Interviewer: The target is the TipAS antibiotic-recognition protein from Actinomycetes, and the starting design is a 73-residue minibinder.

Target: MTAAVDRMIAARESGLLLSAEDQIAIFGADWQPTWVDEARDRWGDTPQWAQYAERAAERSAQDWQRIADDTAALHADLAAALRAGVGPGSITADRLAERHRASIAVYFDCTHAMHVCLGRRYVGDPEYRAFYDAIEPGLTGWLSAVIDANARAHGVDPETATWAEGGPNQLSQ

Starting design: MSETFKQLKKNYFKLISELMKVIKEEGDKNSEEVQKLRFKISKYFDLLIFYAKEEGDEESIALLHTAQSYVFS

Predicted structure:
Amino acid sequence: MTAAVDRMIAARESGLLLSAEDQIAIFGADWQPTWVDEARDRWGDTPQWAQYAERAAERSAQDWQRIADDTAALHADLAAALRAGVGPGSITADRLAERHRASIAVYFDCTHAMHVCLGRRYVGDPEYRAFYDAIEPGLTGWLSAVIDANARAHGVDPETATWAEGGPNQLSQ
Amino acid sequence: MSETFKQLKKNYFKLISELMKVIKEEGDKNSEEVQKLRFKISKYFDLLIFYAKEEGDEESIALLHTAQSYVFS
Repeated sequence: MTAAVDRMIAARESGLLLSAEDQIAIFGADWQPTWVDEARDRWGDTPQWAQYAERAAERSAQDWQRIADDTAALHADLAAALRAGVGPGSITADRLAERHRASIAVYFDCTHAMHVCLGRRYVGDPEYRAFYDAIEPGLTGWLSAVIDANARAHGVDPETATWAEGGPNQLSQ
Repeated sequence: MSETFKQLKKNYFKLISELMKVIKEEGDKNSEEVQKLRFKISKYFDLLIFYAKEEGDEESIALLHTAQSYVFS
């Protein structure tokens, strides 16, 4: 265990310390080594940069794999519900929306208003729309509608929902 | 969004699309090619998070985490 962890840390540090030429050889022609230089210039003296160099040491492989497996299972269930004609606002759809909101809560608290905002970004962001639609055709639009209906069921109006920083007391001015 | 963030995001999702294709074609989520793609995707993800945090863009942070978790399934 300890020797394996040491090897993982060394491999990640080696990737971060590579020359520009070696970075391009690993990451391909679309990679720009200046992206790393800019990030180092901006954040190189922060704890977050140190963590970028040592990332593997802070998270167990088992915890990470469990999160990933749960995410895959959730998206398979979302796709299956869409194919089965499960409608936004149904009990089944509301339960799936809460599972989806909980999957985001792994990373930070996700209110129903924040969840609505994410749904809008899925639809409006070409890369995210393509990602969800590659899982199942039509998933992006359906998921956004499911999220909106679930928010209504929890007293949040999707038409006026805004991203709230840190809690229910945050008001948009 | 900075131009750097936009280009990083575009390339990140291109790699995810390639990863999903490779897994589908090979049927092996642990092949050497998959591991190489996951390594690249993880480096893009780490940089994207730095830029999203600089902008205070919590929506992008949440979206990036969902995609990242999906590719490691």

How does the binder sit?

Designer: All three helices meet the target. Helix 1 touches target Trp35 and Phe131, helix 2 lies against Phe27, Trp31 and Trp35, and helix 3 meets Tyr107, Phe108 and Leu118. Binder Asp57 and Glu59 form salt bridges with target Arg121. Every structure and binding effect here is computed, not measured in a laboratory.

Interviewer: What does binder Glu58 to Met do, at the start of helix 3?

Designer: It is predicted to improve binding. Glutamate hydrogen-bonds to target Trp163, whereas methionine, in a shifted pose, nestles against target Gln48, Trp49, Tyr52 and Phe108. A flexible, nonpolar chain probably suits those rings better. This candidate becomes the working design, the base for further edits.

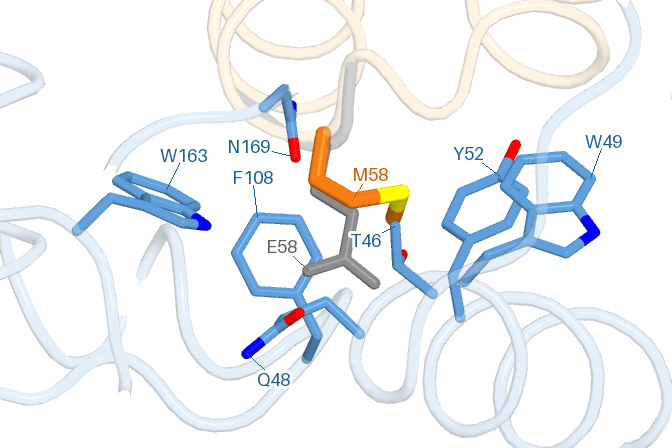
Binder Glu58 (gray, overlaid on the new pose) to Met (orange), with target Gln48, Trp49, Tyr52, Phe108 and Trp163 in blue. Only one of the repeated predictions is pictured each time, with dashes for its possible hydrogen bonds; a bond that most other predictions lack is treated as absent in the text.

Interviewer: What about Tyr51 to Gln, Glu54 to Asn and Glu55 to Pro, in helix 2?

Designer: The predicted effect is strongly negative. Position 51 trades target Trp35, Glu38 and Ala39 for Arg42, position 54 loses its backbone hydrogen bonds, and Pro55 meets target Trp163 as the pose moves. Proline may disturb the helix, but no edit can be blamed alone.

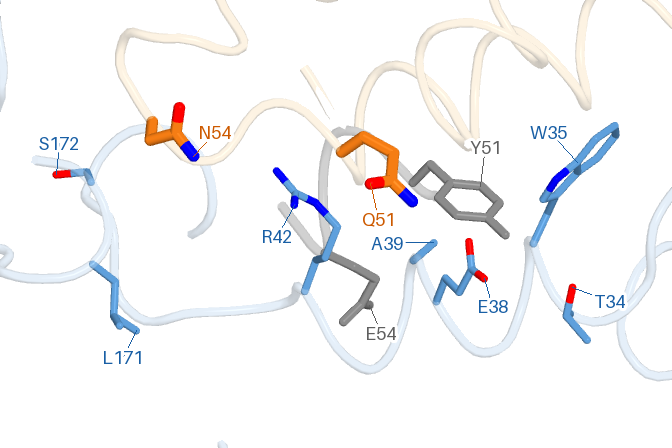
Tyr51 to Gln and Glu54 to Asn, with target Trp35, Glu38, Ala39 and Arg42.

Interviewer: And Leu47 to Met, Lys53 to Val and Leu63 to Arg?

Designer: That candidate is far inferior by the score and sits differently. Met47 adds target Val36 and Ala39, while position 53 moves from target Trp49 to Leu118. Leu63 rests against target Leu118, Arg121, Tyr122 and Tyr128, but its replacement finds no stable partner. A positive charge may be unwelcome there.

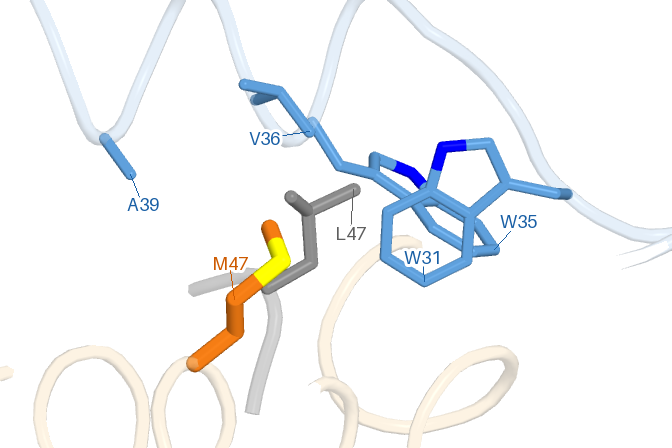
Leu47 to Met, with target Trp31, Trp35, Val36 and Ala39.

Interviewer: How does Ser73 to Arg fare, at the binder's tail?

Designer: It is predicted to impair binding greatly. Arginine keeps serine's contact with target Ala68 and adds Ala72, which hardly explains the drop. The pose also shifts, separating binder Met20 from target Ala134.

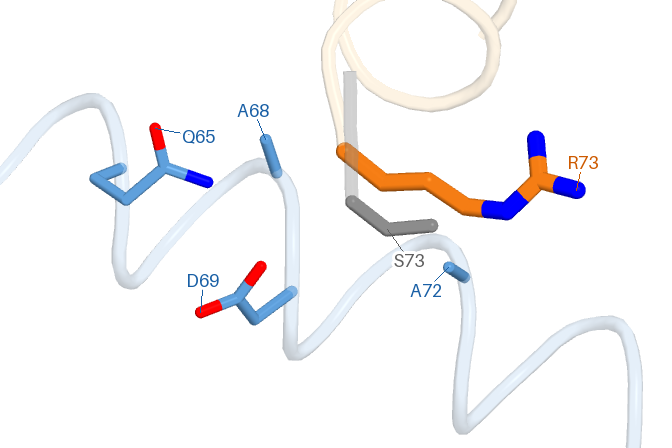
Ser73 to Arg, with target Ala68, Asp69 and Ala72.

Interviewer: Lys53 to Glu reverses a charge in helix 2. What follows?

Designer: The predicted effect is neutral. Contact with target Trp49 gives way to a salt bridge with target Arg55, perhaps offset by binder Tyr51 losing some packing as the pose shifts. Lys53 stays.

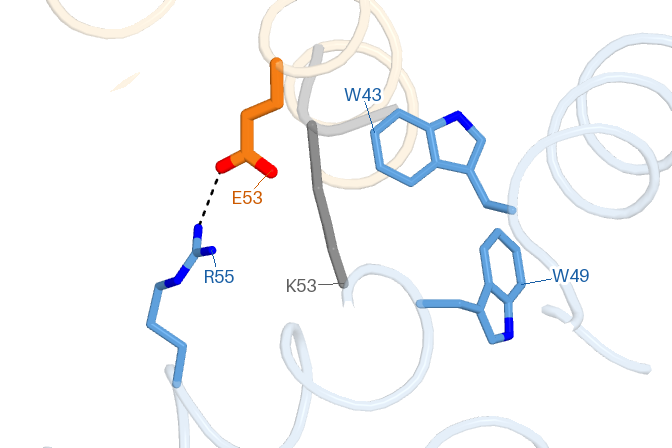
Lys53 to Glu, with target Trp43, Trp49 and Arg55.

Interviewer: What of Glu55 to Ser, Ile61 to Phe and His65 to Tyr?

Designer: Together they are inferior by the score. Position 55 has little contact either way. Position 61 leaves target Trp49 and Tyr52 for Phe108, and position 65 keeps target Tyr107 but loses Trp64 and the hydrogen bond to Tyr52. The larger rings may fit poorly.

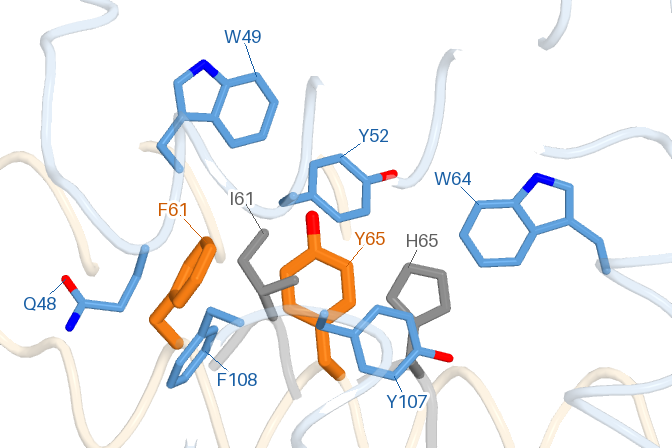
His65 to Tyr and Ile61 to Phe, with target Trp49, Tyr52, Tyr107 and Phe108.

Interviewer: And Ile49 to Gln, in helix 2?

Designer: Its predicted effect is negative. Isoleucine only grazes target Trp49 and Tyr52, and glutamine grazes just Tyr52, so the contacts explain little.

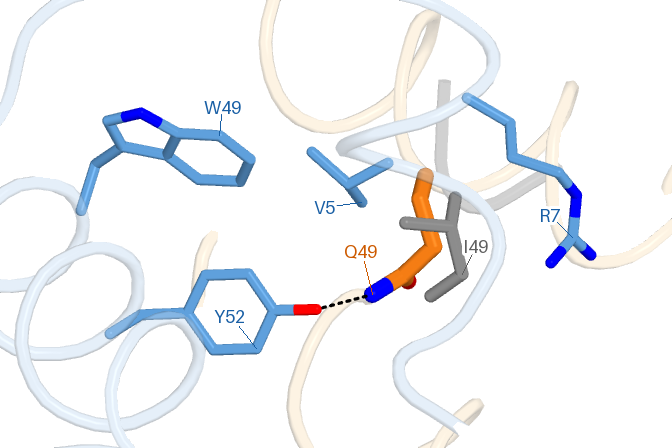
Ile49 to Gln, with target Trp49 and Tyr52.

Interviewer: What happens with Met58 to Asp?

Designer: It is predicted to impair binding. The pose shifts, and position 58 leaves methionine's aromatic cluster for target Trp163, near target Glu165. Lost packing and charge repulsion are both plausible causes.

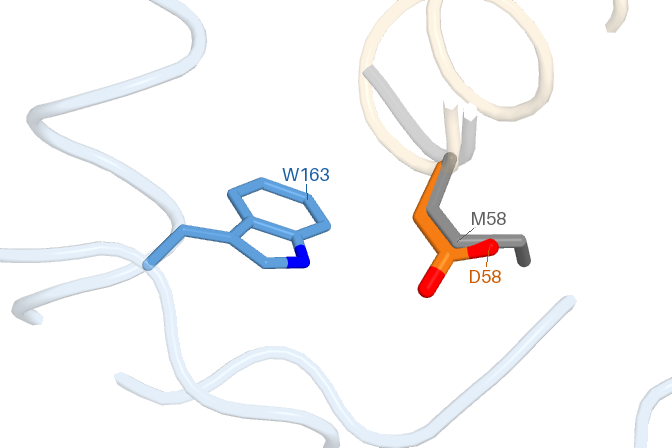
Met58 to Asp beside target Trp163, with the old binder overlaid on the new pose.

Interviewer: What about Leu47 to Met alone?

Designer: This candidate is superior by the score and becomes the working design. Position 47 keeps target Trp31 and exchanges Trp35 for Val36, perhaps because an unbranched chain settles more easily. The earlier triple's drop therefore probably involves its other edits.

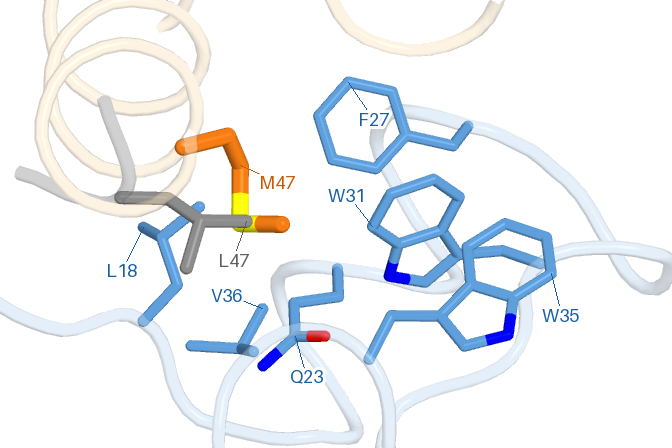
Leu47 to Met, with target Phe27, Trp31, Trp35 and Val36.

Interviewer: How do Lys10 to Leu, Asp57 to Lys and Glu59 to Leu fare?

Designer: They are predicted to impair binding severely, and the binder cannot be placed reliably. Lys10 only brushes target Glu127, but both acids pair with target Arg121. Removing them and adding a positive charge is the likely cost.

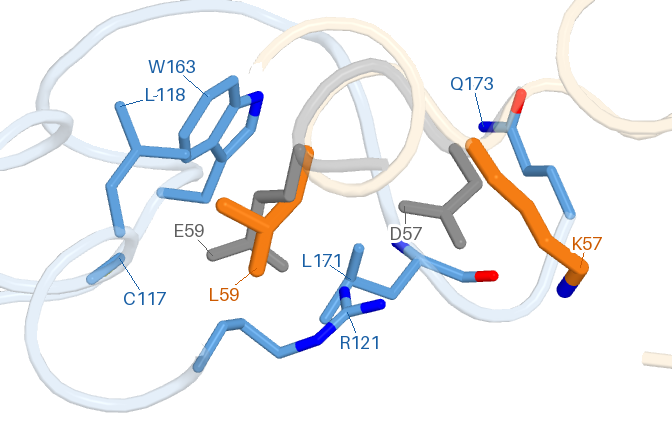
Glu59 to Leu and Asp57 to Lys, overlaid on the earlier pose, with target Leu118, Arg121 and Trp163.

Interviewer: And Met47 to Leu, Phe50 to Asp and His65 to Asn?

Designer: The predicted effect is positive, and all three enter the working design. Leu47 touches target Trp35 as well as Trp31 and Val36. Position 50 gives up target Val36 and merely skims Ala39. Asn65 loses target Trp64 but retains Tyr107 and the hydrogen bond to Tyr52. Since Leu47 is a reversion, the gain probably involves the other two, though the contacts don't show how.

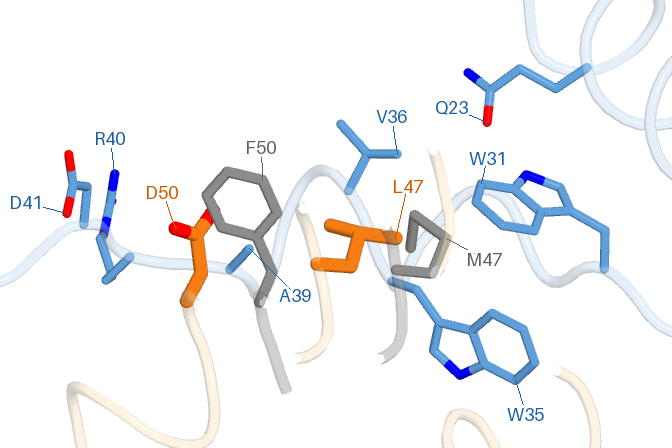
Met47 to Leu and Phe50 to Asp, with target Trp31, Trp35, Val36 and Ala39.

Interviewer: What does Ala62 to Leu do, in helix 3?

Designer: By the score, it is inferior. Alanine already fits against target Ile104, Phe108 and Leu118. Leucine adds target Tyr107 but may crowd the site.

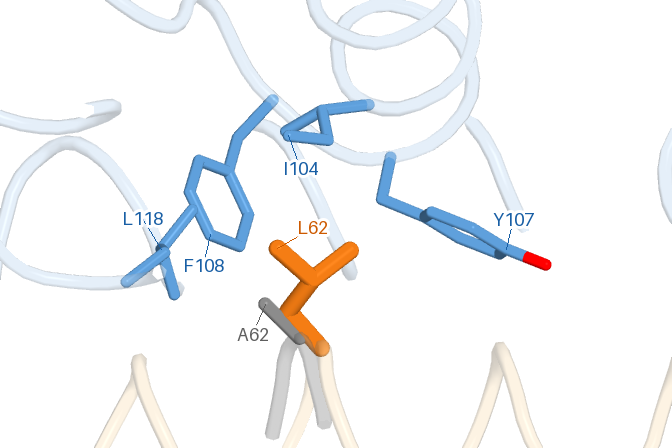
Ala62 to Leu, with target Ile104, Tyr107, Phe108 and Leu118.

Interviewer: And Met58 to Asp on this working design?

Designer: Here the predicted effect is strongly negative. Aspartate hydrogen-bonds to target Thr46 but loses Trp49 and Phe108, again suggesting that this site prefers nonpolar bulk.

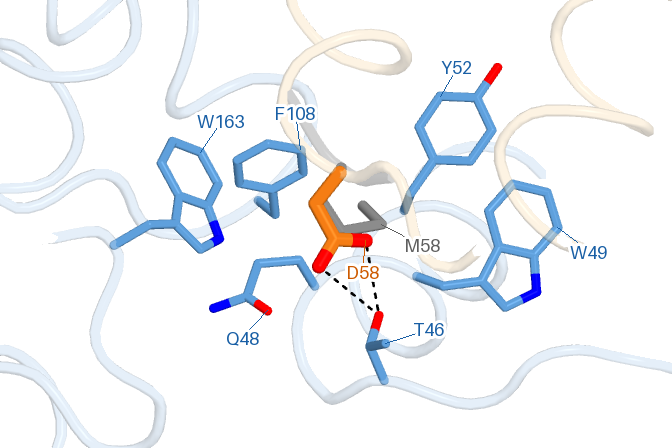
Met58 to Asp, with target Thr46, Trp49, Phe108 and Trp163.

Interviewer: What about Lys9 to Arg, Asp57 to Gly and Ala62 to Ser?

Designer: The combination is predicted to impair binding. Arg9 keeps the salt bridge to target Asp125 and adds one to Glu127, but approaches the like-charged Arg121. Gly57 cannot pair with that target arginine, and Ser62 loses target Ile104 and Leu118. Any of these could contribute.

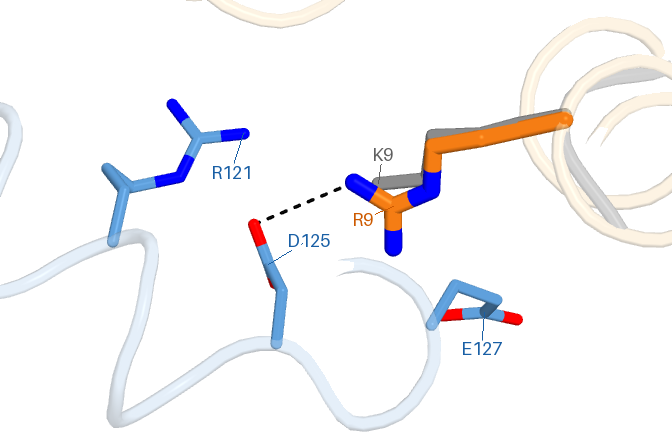
Lys9 to Arg, with target Arg121, Asp125 and Glu127.

Interviewer: How does Ser69 to Ala compare, in helix 3?

Designer: It is about level by the score, so serine stays. New packing against target Trp64 and Ala68 may balance the lost hydrogen bond to target Tyr107.

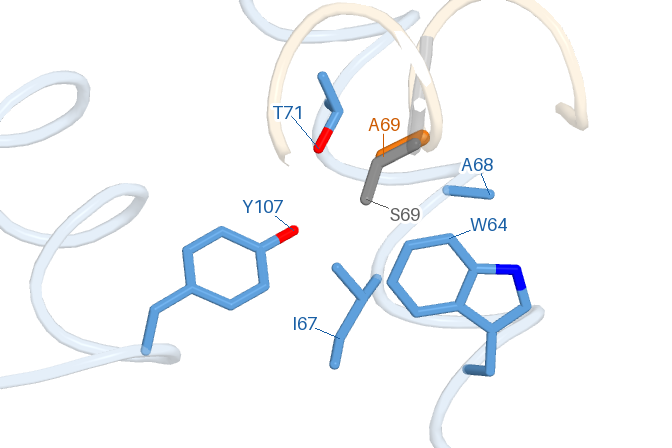
Ser69 to Ala, with target Trp64, Ala68, Thr71 and Tyr107.

Interviewer: And Gln7 to Lys, Lys53 to Leu and Met58 to Phe?

Designer: Predicted binding is essentially unchanged, and none is kept. Position 7 loses target Trp35, while position 53 trades a salt bridge with target Asp41 for packing against Trp43 and Tyr52. Phe58 keeps methionine's partners, so a ring seems tolerable, though opposing effects could cancel.

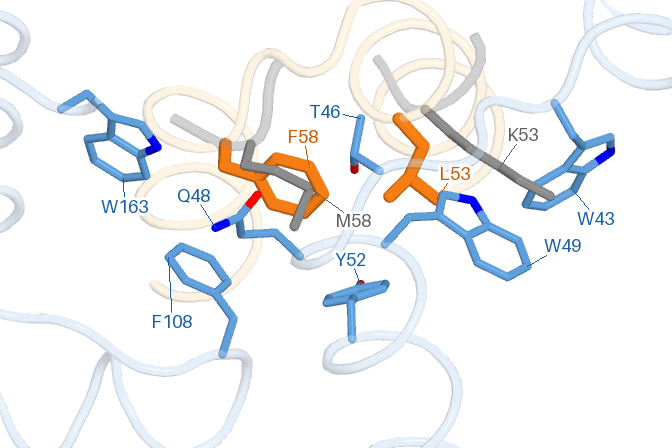
Met58 to Phe and Lys53 to Leu, with target Trp43, Trp49, Tyr52 and Phe108.

Interviewer: What does Phe72 to Asn do, at the end of helix 3?

Designer: The predicted effect is neutral, plausibly because both side chains only brush target Gln65 and Ala68. Phe72 stays.

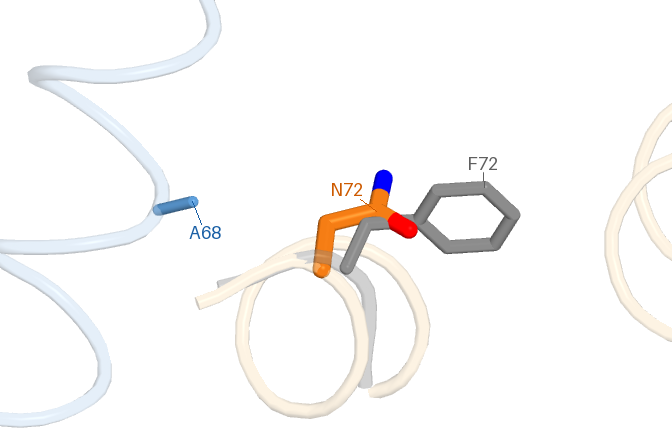
Phe72 to Asn, with target Ala68.

Interviewer: Which design comes out best overall?

Designer: The one carrying Phe50 to Asp, Glu58 to Met and His65 to Asn. It is far superior to the start by the score, and its interface is confidently predicted.

Final design: MSETFKQLKKNYFKLISELMKVIKEEGDKNSEEVQKLRFKISKYFDLLIDYAKEEGDMESIALLNTAQSYVFS

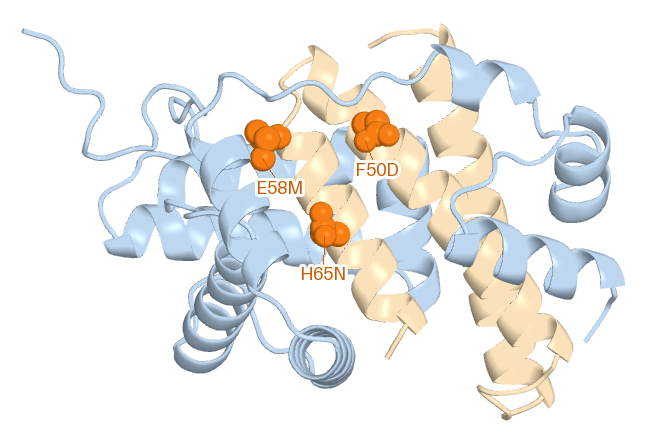
The final complex, with the target pale blue, the binder pale orange and the changed side chains as orange spheres.

Interviewer: So what does this target want from a binder?

Designer: The predictions favor nonpolar side chains against its aromatic patches, most clearly binder Met58 against target Trp49 and Phe108. They also favor leucine or methionine at binder position 47, isoleucine at 49 and a small alanine at 62. Grouped edits suggest, less firmly, keeping binder Tyr51, Ile61 and Leu63, acids at 57 and 59 for target Arg121, and Asp50 together with a compact hydrogen-bonding residue at 65. Binder Phe13 and Tyr70 cover target Phe131, though no edit tests them.

The predictions disfavor an acid at binder position 58, leucine at 62 and arginine at 73, and possibly positive charge at 57 or 63 and proline at 55. A side chain that touches more of the target does not necessarily improve predicted binding.